# A nanobody against a molybdopterin-binding protein

An arginine set between a proline and an alanine marks one loop of the site considered here. Beside it lie a short strand and a second loop rich in acidic side chains. The target is a molybdopterin-binding protein from Coriobacteriia, possibly just one domain of it, and the binder is a nanobody. All structures and binding changes described here are predictions from a computational model, not observations.

Target sequence: MIPPVQGAAGQVLHLKGTAYDFGHRIAAIQFSLDEGEHWTTRPTEGTSDYQNVVWTLDFTPPRAGTYRMHVRSVNERGEASPQPALVEFDIR

Starting nanobody: EVKLVESGGGLVQPGGSLRLSCAASGSIDILARTGWYRQTPGKQRDLVADISRDGRTNYGDSVKGRFTISRDNTKNTVYLQMNSLKPEDTAVYYCYGRDDDYVLYWGQGTQVTVSS

A model of the two together, with the target as the first chain:
Amino acid sequence: MIPPVQGAAGQVLHLKGTAYDFGHRIAAIQFSLDEGEHWTTRPTEGTSDYQNVVWTLDFTPPRAGTYRMHVRSVNERGEASPQPALVEFDIR
Amino acid sequence: EVKLVESGGGLVQPGGSLRLSCAASGSIDILARTGWYRQTPGKQRDLVADISRDGRTNYGDSVKGRFTISRDNTKNTVYLQMNSLKPEDTAVYYCYGRDDDYVLYWGQGTQVTVSS
């Protein structure tokens, strides 16, 4: 279990991680703040199907409180990873 | 500033029913979604059900067909009708809400125990 990311309202939080899809190129990372109802897509660059993709994501929480973000990868065929990662935020 | 207060938990036999209530301070319309998660010791909270401001519902796979979520805007309350309860439904049930800025609000939790 990853501990919640700490931060402050209005602070740009720099998230990073890795993604890999055996046999397929990672084309994008998607994230959702609403339990998967809406997904924002960030294309990945310079990838091949033999390398882990290091992705980055900037998130600026507008108000103090807690947030939950789901993150998933999308491969070249448009297939999303089935088990999104969960990132929790505690924002002061 | 939203406070969420759960009620209706308790002990029930397998196959029985309970109705949980979650009352919100002020207008529930400030929450984009309202609903329940549940948690057993040593596990993460799992989505049970939620309902959007405009009435769209979402259910966890293990409760579909047995649980029904609804809202009453005049009472600023969301209800969870739980039917055909199983021992696996035993958990602390937390009311939650999420506003338009994606901030989460949690209640204190109410225990539901399904046992003979």
């Amino acid at each position: 279990m990853i501990p919640p990311v700490q931060g402050a309202a209005g602070q740009v939080l720099h998230l990073k991680g890795t993604a890999y899809d055996f046999g397929h190129r990672i084309a994008a990372i998607q994230f959702s703040l609403d339990e998967g109802e809406h997904w924002t897509t960030r294309p990945t660059e310079g990838t091949s199907d033999y390398q882990n993709v290091v992705w980055t994501l900037d998130f600026t929480p507008p108000r103090a409180g807690t947030y939950r973000m789901h993150v998933r990868s999308v491969n070249e065929r448009g297939e999303a990873s089935p088990q999104p990662a969960l990132v929790e935020f505690d924002i002061r | 500033e939203v406070k969420l207060v759960e009620s209706g938990g308790g002990l029930v036999q397998p196959g029985g029913s309970l109705r949980l209530s979650c009352a919100a301070s002020g207008s529930i319309d400030i929450l984009a979604r309202t609903g329940w998660y549940r948690q057993t010791p040593g596990k993460q909270r799992d989505l049970v059900a939620d309902i959007s401001r405009d009435g769209r519902t979402n259910y966890g796979d293990s409760v579909k067909g047995r649980f029904t979520i609804s809202r009453d805007n005049t009472k600023n309350t969301v209800y969870l009708q739980m039917n055909s309860l199983k021992p696996e439904d035993t958990a602390v049930y937390y009311c939650y809400g999420r506003d338009d800025d994606y901030v989460l609000y949690w209640g204190q939790g109410t225990q539901v125990t399904v046992s003979s």

Numbering runs sequentially along each chain and follows no antibody scheme. On the target, Leu33, Asp34, Glu35 and Glu37 belong to the acidic loop, Pro62 to Ala64 to the arginine loop, and Gly65 to Arg68 to the strand. Each trial changes the parent sequence, meaning the best design so far, and is judged against it. Changes always refer to the binder.

## The arginine loop

Trial 1 combines D101W and V103I in CDR3. The binder's Asp101 rests against target Pro62 and forms a salt bridge with Arg63, while its Val103 lies against target Arg63 and Tyr67. These changes greatly weaken predicted binding, and the parent sequence stays. The variant has no reliable pose. Lost charge or added bulk could be responsible, but the two changes cannot be separated.

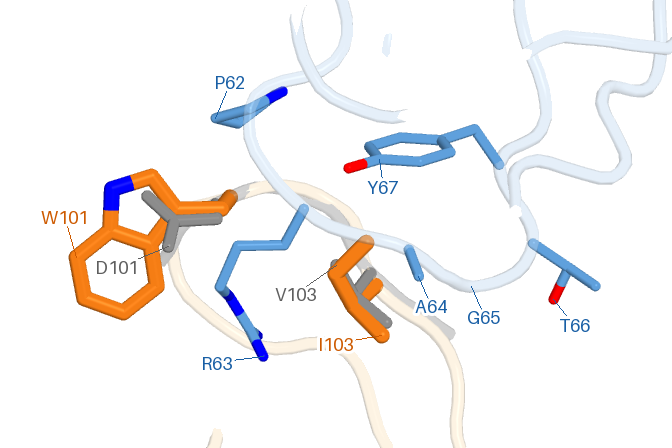
D101W and V103I are laid onto the parent's pose near Pro62, Arg63 and Tyr67, with old side chains gray, new ones orange and target residues blue. In every panel, a dashed line is a polar contact in that particular model; the text follows the consensus of the predictions, so the two can differ.

Trial 2 makes D99N at the other CDR3 aspartate paired with target Arg63. Adding this change should make binding much weaker, so it is dropped. The model cannot place the variant with confidence. Asparagine is nearly the same shape as aspartate but neutral, which suggests that the charge itself matters.

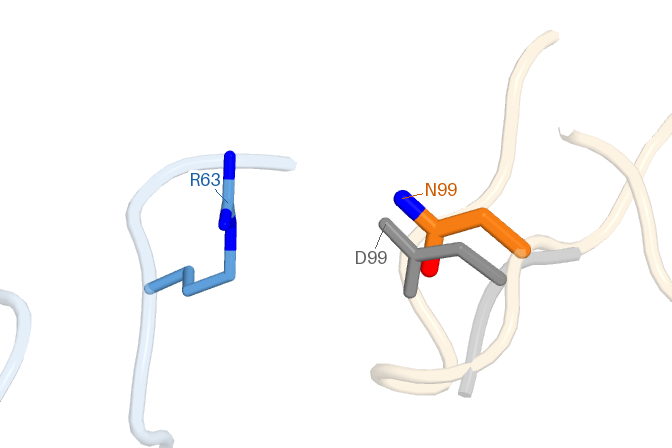
D99N is shown with target Arg63.

## The acidic loop and its neighbors

Trial 3 makes R33K in CDR1, where the binder's arginine forms a salt bridge with target Glu37. Predicted binding with R33K improves, and the variant becomes the parent sequence. Lys33 pairs with both Glu35 and Glu37. The binder's Arg98 also gains packing and a salt bridge with Glu35, while its framework Tyr37 loses a hydrogen bond to that residue. The compact charged tip of lysine may fit between the glutamates more easily and leave room for Arg98.

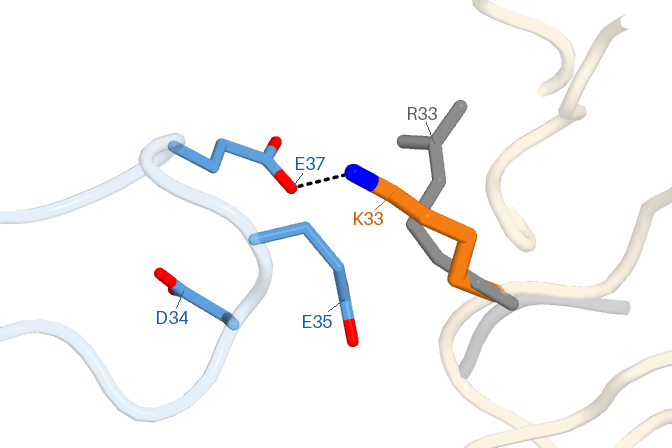
R33K is shown with target Asp34, Glu35 and Glu37.

Trial 4 combines Y102T and L104R in CDR3. The binder's Tyr102 sits against target Leu33, Asp34 and Tyr67. Its Leu104 makes a backbone-to-backbone hydrogen bond with target Thr66 and lies along Thr66, Tyr67 and Arg68. For this variant, predicted affinity declines sharply, and neither change is kept. No dependable pose emerges. Removing the ring may cost packing, and the new arginine may repel target Arg68, but their shares are unknown.

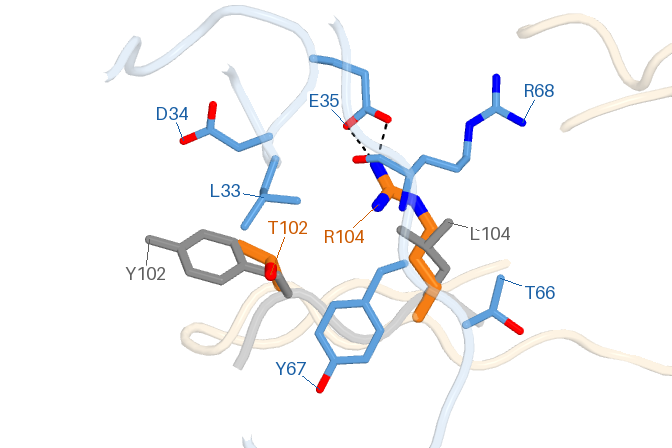
Y102T and L104R are shown with target Leu33, Asp34, Thr66, Tyr67 and Arg68.

Trial 5 makes Y96S at the base of CDR3, where the tyrosine has no lasting contact with the target. Y96S leaves the nanobody about as good a binder in the model, and the parent sequence is retained. Ser96 makes no lasting contact either. The binder's Tyr37 now packs and hydrogen-bonds with target Glu35, and its Gln44 touches target Leu86, while Lys33 and Arg98 lose their hold on Glu35. These gains and losses may roughly cancel.

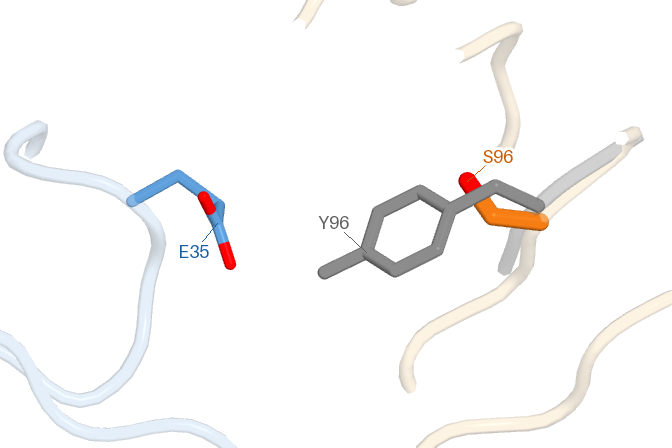
Y96S is shown with target Glu35.

Trial 6 makes R98H. This CDR3 arginine lies against target Asp34 and Glu35 and forms a salt bridge with the latter. The change severely weakens predicted binding and is discarded. The variant's position on the target is uncertain. Histidine is shorter and mostly uncharged at neutral pH, so it probably supplies neither the reach nor the charge of arginine.

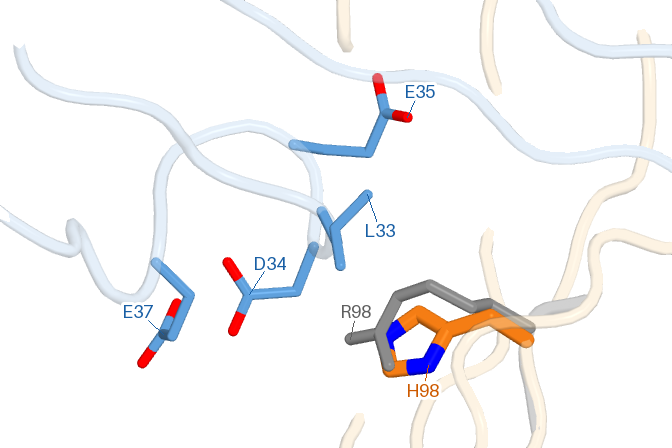
R98H is shown with target Leu33, Asp34, Glu35 and Glu37.

## CDR3 across the site

Trial 7 makes D99K, reversing the charge of a binder residue paired with target Arg63. Adding D99K should make binding far weaker, and Asp99 stays. No trustworthy pose is found. Like-charge repulsion is plausible, but since neutral asparagine also fares badly, losing the salt bridge may be explanation enough.

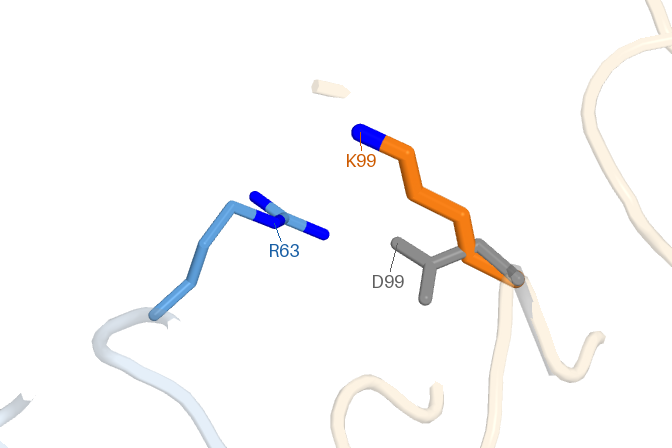
D99K is laid onto the parent's pose beside target Arg63.

Trial 8 combines R98H and L104E, replacing the arginine that meets target Asp34 and Glu35 and the leucine that lies along the target strand. Predicted binding with this pair worsens greatly, and both are dropped. The model does not settle on a pose. R98H alone has a similar effect, so the trial says little about glutamate at position 104.

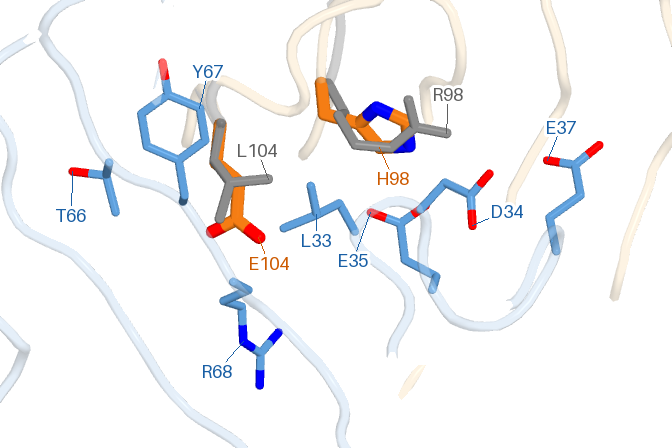
R98H and L104E are laid onto the parent's pose near target Asp34, Glu35, Thr66, Tyr67 and Arg68.

Trial 9 makes Y102L, replacing the binder's ring that touches target Leu33, Asp34 and Tyr67. For the Y102L variant, computed affinity declines, and the tyrosine is kept. Leucine still meets Leu33 and Tyr67 but no longer Asp34. It apparently serves the hydrophobic part of the patch without covering as much surface as the ring.

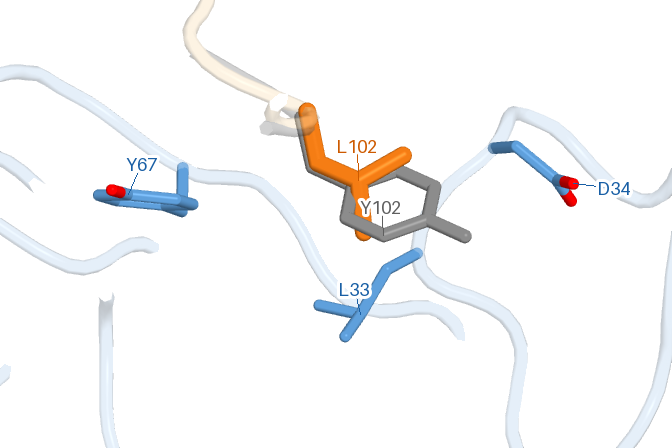
Y102L is shown with target Leu33, Asp34 and Tyr67.

## CDR1, CDR2 and the middle of CDR3

Trial 10 combines K33R and T34I in CDR1. The binder's Lys33 pairs with target Glu35 and Glu37, whereas its Thr34 has no persistent contact. The pair leaves the nanobody a weaker binder in the model and is not adopted. Arg33 only grazes Glu37, and Ile34 makes no steady contact. The binder's Arg98 stops packing against Glu35, although its Leu104 gains a backbone hydrogen bond to target Thr66. The lost salt bridges are a likely cause, but this trial alone cannot assign that loss to either change.

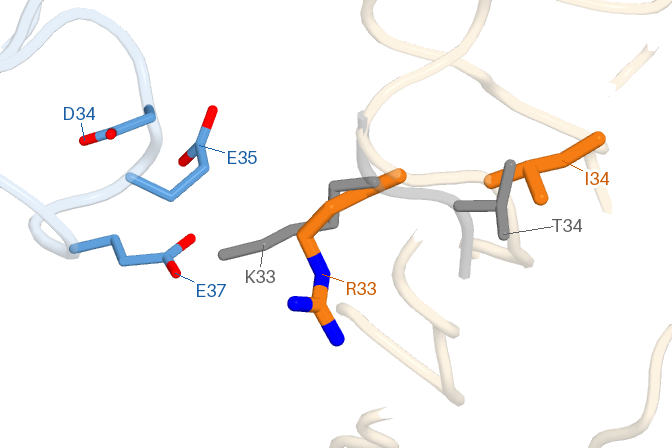
K33R and T34I are shown with target Asp34, Glu35 and Glu37.

Trial 11 makes V103W, where the binder's valine nestles against target Arg63 and Tyr67. This CDR3 change strongly weakens predicted binding, and valine stays. The variant cannot be positioned reliably. The space that accommodates valine is probably too small for an indole ring.

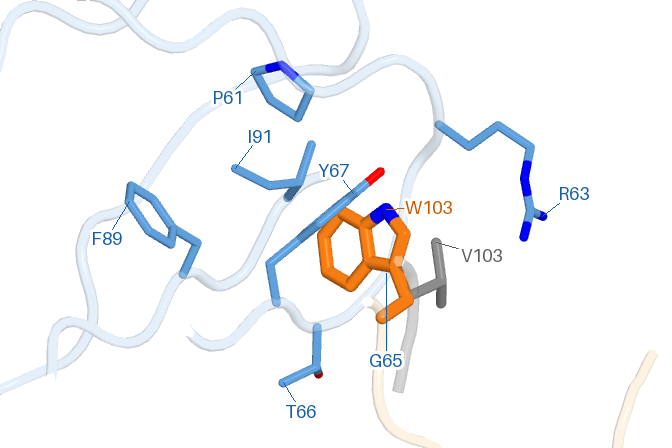
V103W is laid onto the parent's pose among target Pro61, Arg63, Tyr67, Phe89 and Ile91.

Trial 12 combines S52K and N58K in CDR2, where neither original residue touches the target consistently. Adding the pair should make binding tighter, and both enter the parent sequence. Lys52 lies against target Glu37 and forms a salt bridge with it, while Lys58 only brushes Glu35. Extra positive charge plausibly suits this acidic loop. The contacts point toward Lys52, but neither change is tested alone.

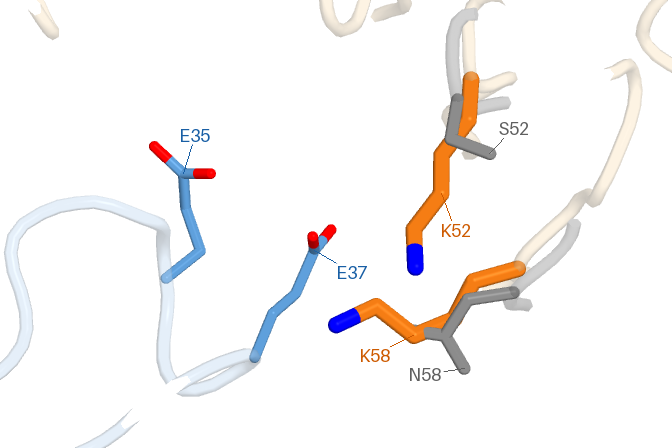
S52K and N58K are shown with target Glu35 and Glu37.

## Basic side chains at the acidic loop

Trial 13 makes R98K, keeping the charge of the binder residue that packs against target Asp34 and Glu35 and pairs with Glu35. Predicted binding with R98K worsens, so arginine remains. Lys98 keeps the salt bridge and hydrogen-bonds to the backbone of target Leu33, but loses the packing. The binder's Lys33 gains a hydrogen bond to the backbone of target Asp34. However, its Asp50 comes close to the like-charged target Glu37, and its Tyr105 loses a hydrogen bond to target Arg63. Charge alone seems insufficient here, and arginine's broad, flat tip may help seat the loop.

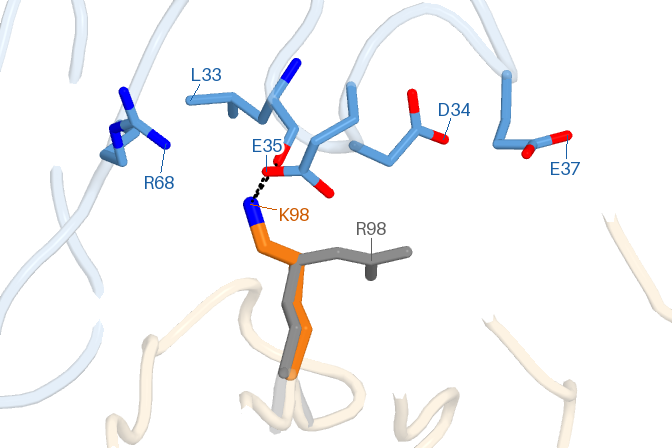
R98K is shown with target Leu33, Asp34, Glu35, Glu37 and Arg68.

Trial 14 makes K33R by itself, at the binder lysine that bridges target Glu35 and Glu37. For this variant, predicted affinity declines, and lysine is retained. Arg33 keeps both salt bridges and adds a hydrogen bond to the backbone of target Asp34, and the binder's Leu104 gains a backbone hydrogen bond to target Thr66. These contacts do not readily explain the decline. One clue is that, as in trials 3 and 10, the binder's Arg98 packs against Glu35 with lysine at position 33 but not with arginine.

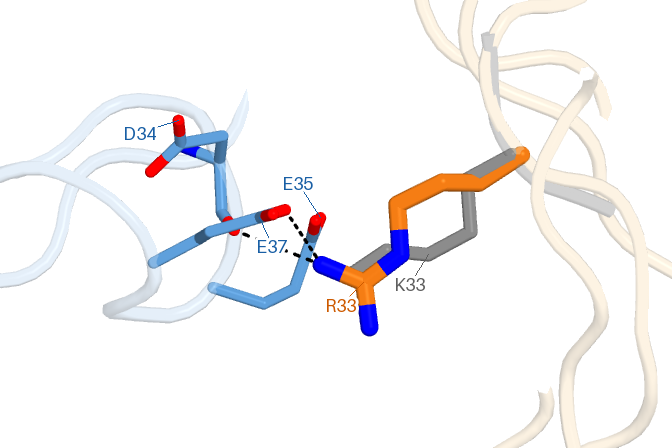
K33R is shown with target Asp34, Glu35 and Glu37.

## The strand and the adjoining loops

Trial 15 makes L104D. In the present parent sequence, Leu104 bonds backbone to backbone with target Thr66 and leans on Arg68. L104D leaves the nanobody a much weaker binder in the model and is set aside. Asp104 keeps the backbone bond and even forms a salt bridge with Arg68. Yet the binder's Arg98 loses its packing on target Asp34 and Glu35, hydrogen-bonds to the backbone of Leu33 and approaches the like-charged Arg68. The binder's Tyr102 also loses Asp34. The new ion pair seems to cost more in neighboring contacts than it returns.

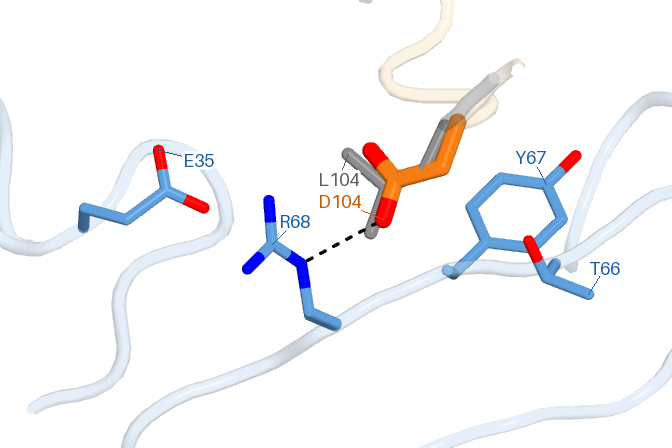
L104D is shown with target Glu35, Thr66, Tyr67 and Arg68.

Trial 16 makes L104T, replacing the same leucine beside target Thr66 and Arg68. This CDR3 change strengthens predicted binding and joins the parent sequence. Thr104 preserves the backbone pairing, adds hydrogen bonds involving the side chain and backbone of Thr66, and packs against Tyr67 and Arg68. The binder's Lys33 now also packs against target Glu35 and Glu37, and its Tyr96 hydrogen-bonds to Glu35. Threonine favors strand conformations and offers a hydroxyl without a charge, which probably suits this strand edge.

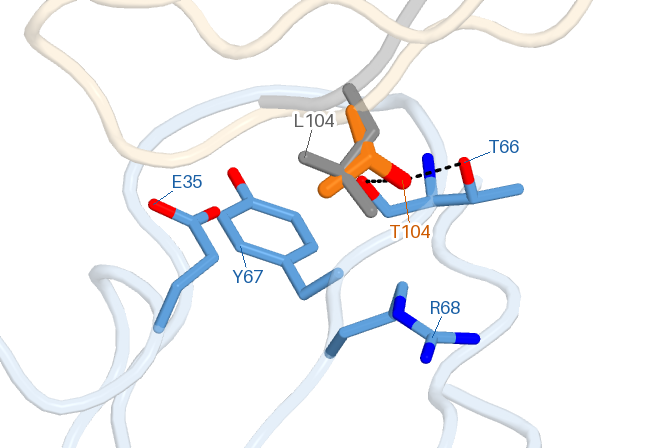
L104T is shown with target Glu35, Thr66, Tyr67 and Arg68.

Trial 17 combines R98K and Y102N. The binder's Arg98 engages target Asp34 and Glu35, and its Tyr102 covers Leu33, Asp34 and Tyr67. Adding the pair should make binding weaker, and it is not carried forward. Lys98 keeps the packing and salt bridge and bonds to the backbone of Leu33, but Asn102 touches only Leu33. The binder's Lys33 trades its packing on the glutamates for a bond to the backbone of Asp34, its Val103 loses target Arg63, and its Asp50 again nears Glu37. The missing ring may contribute, but R98K is also unfavorable alone.

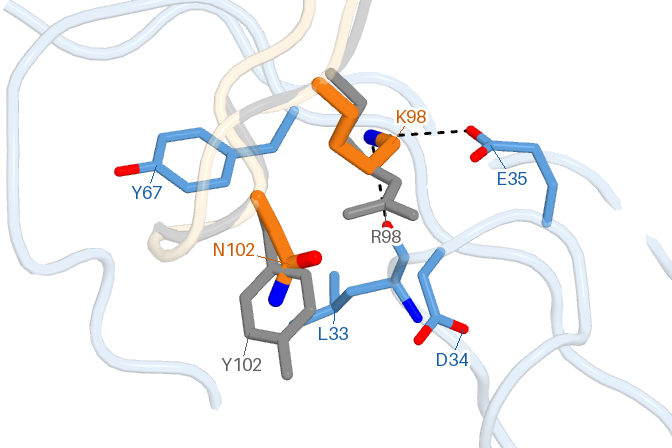
R98K and Y102N are shown with target Leu33, Asp34, Glu35 and Tyr67.

Trial 18 combines V103P and Y105H in CDR3. The binder's Val103 rests on target Arg63 and Tyr67, and its Tyr105 hydrogen-bonds to Arg63. Predicted binding with the pair worsens markedly, and the parent sequence stands. The model gives no credible pose. Proline could distort the backbone next to the strand pairing, and histidine might not reach Arg63, but neither effect is isolated.

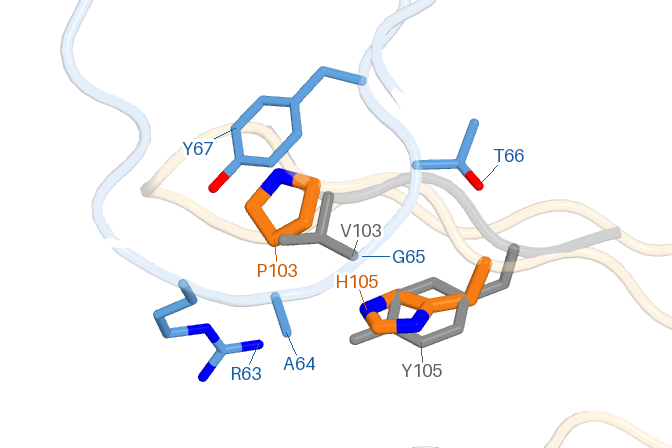
V103P and Y105H are shown with target Arg63, Ala64, Gly65, Thr66 and Tyr67.

## What this target wants

The best design is that of trial 16, carrying R33K, S52K, N58K and L104T. It is predicted to bind far better than the starting nanobody, and its interface is modelled with confidence.

Final nanobody: EVKLVESGGGLVQPGGSLRLSCAASGSIDILAKTGWYRQTPGKQRDLVADIKRDGRTKYGDSVKGRFTISRDNTKNTVYLQMNSLKPEDTAVYYCYGRDDDYVTYWGQGTQVTVSS

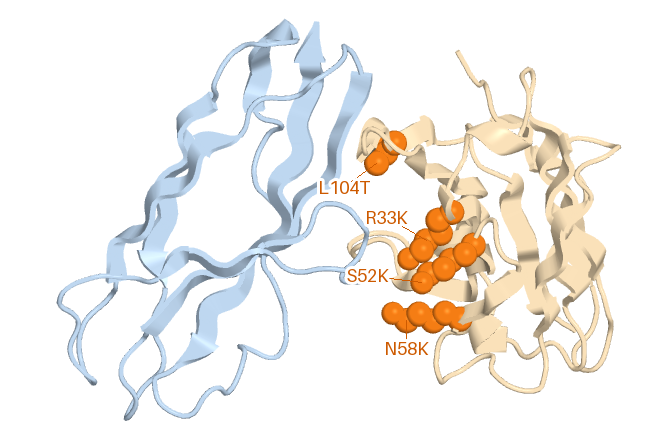
The whole final complex is shown with the target pale blue, the binder pale orange and the side chains that differ from the start as orange spheres.

At the target's acidic loop, the predictions favor particular positive side chains on the binder: lysine at 33, arginine at 98, and the CDR2 lysines as a pair, with Lys52 meeting Glu37. The binder's Tyr96 also touches Glu35, although serine does about as well in an earlier parent sequence.

At target Arg63, they favor a negative charge at binder position 99. The binder's Asp101 and Tyr105 also engage this arginine, but neither is changed alone. Between the loops, the model prefers the tyrosine ring at 102, against target Leu33, Asp34 and Tyr67, and the small valine at 103. Along the strand it favors neutral threonine at 104, bonded to target Thr66, with framework Trp106 resting on target Arg68.

The predictions argue against neutralizing or reversing the binder's Asp99, exchanging lysine and arginine at 33 or 98, putting histidine at 98, shrinking Tyr102, crowding 103 with tryptophan, or placing aspartate at 104. In these models, a new salt bridge is worth having only if the packing around it survives.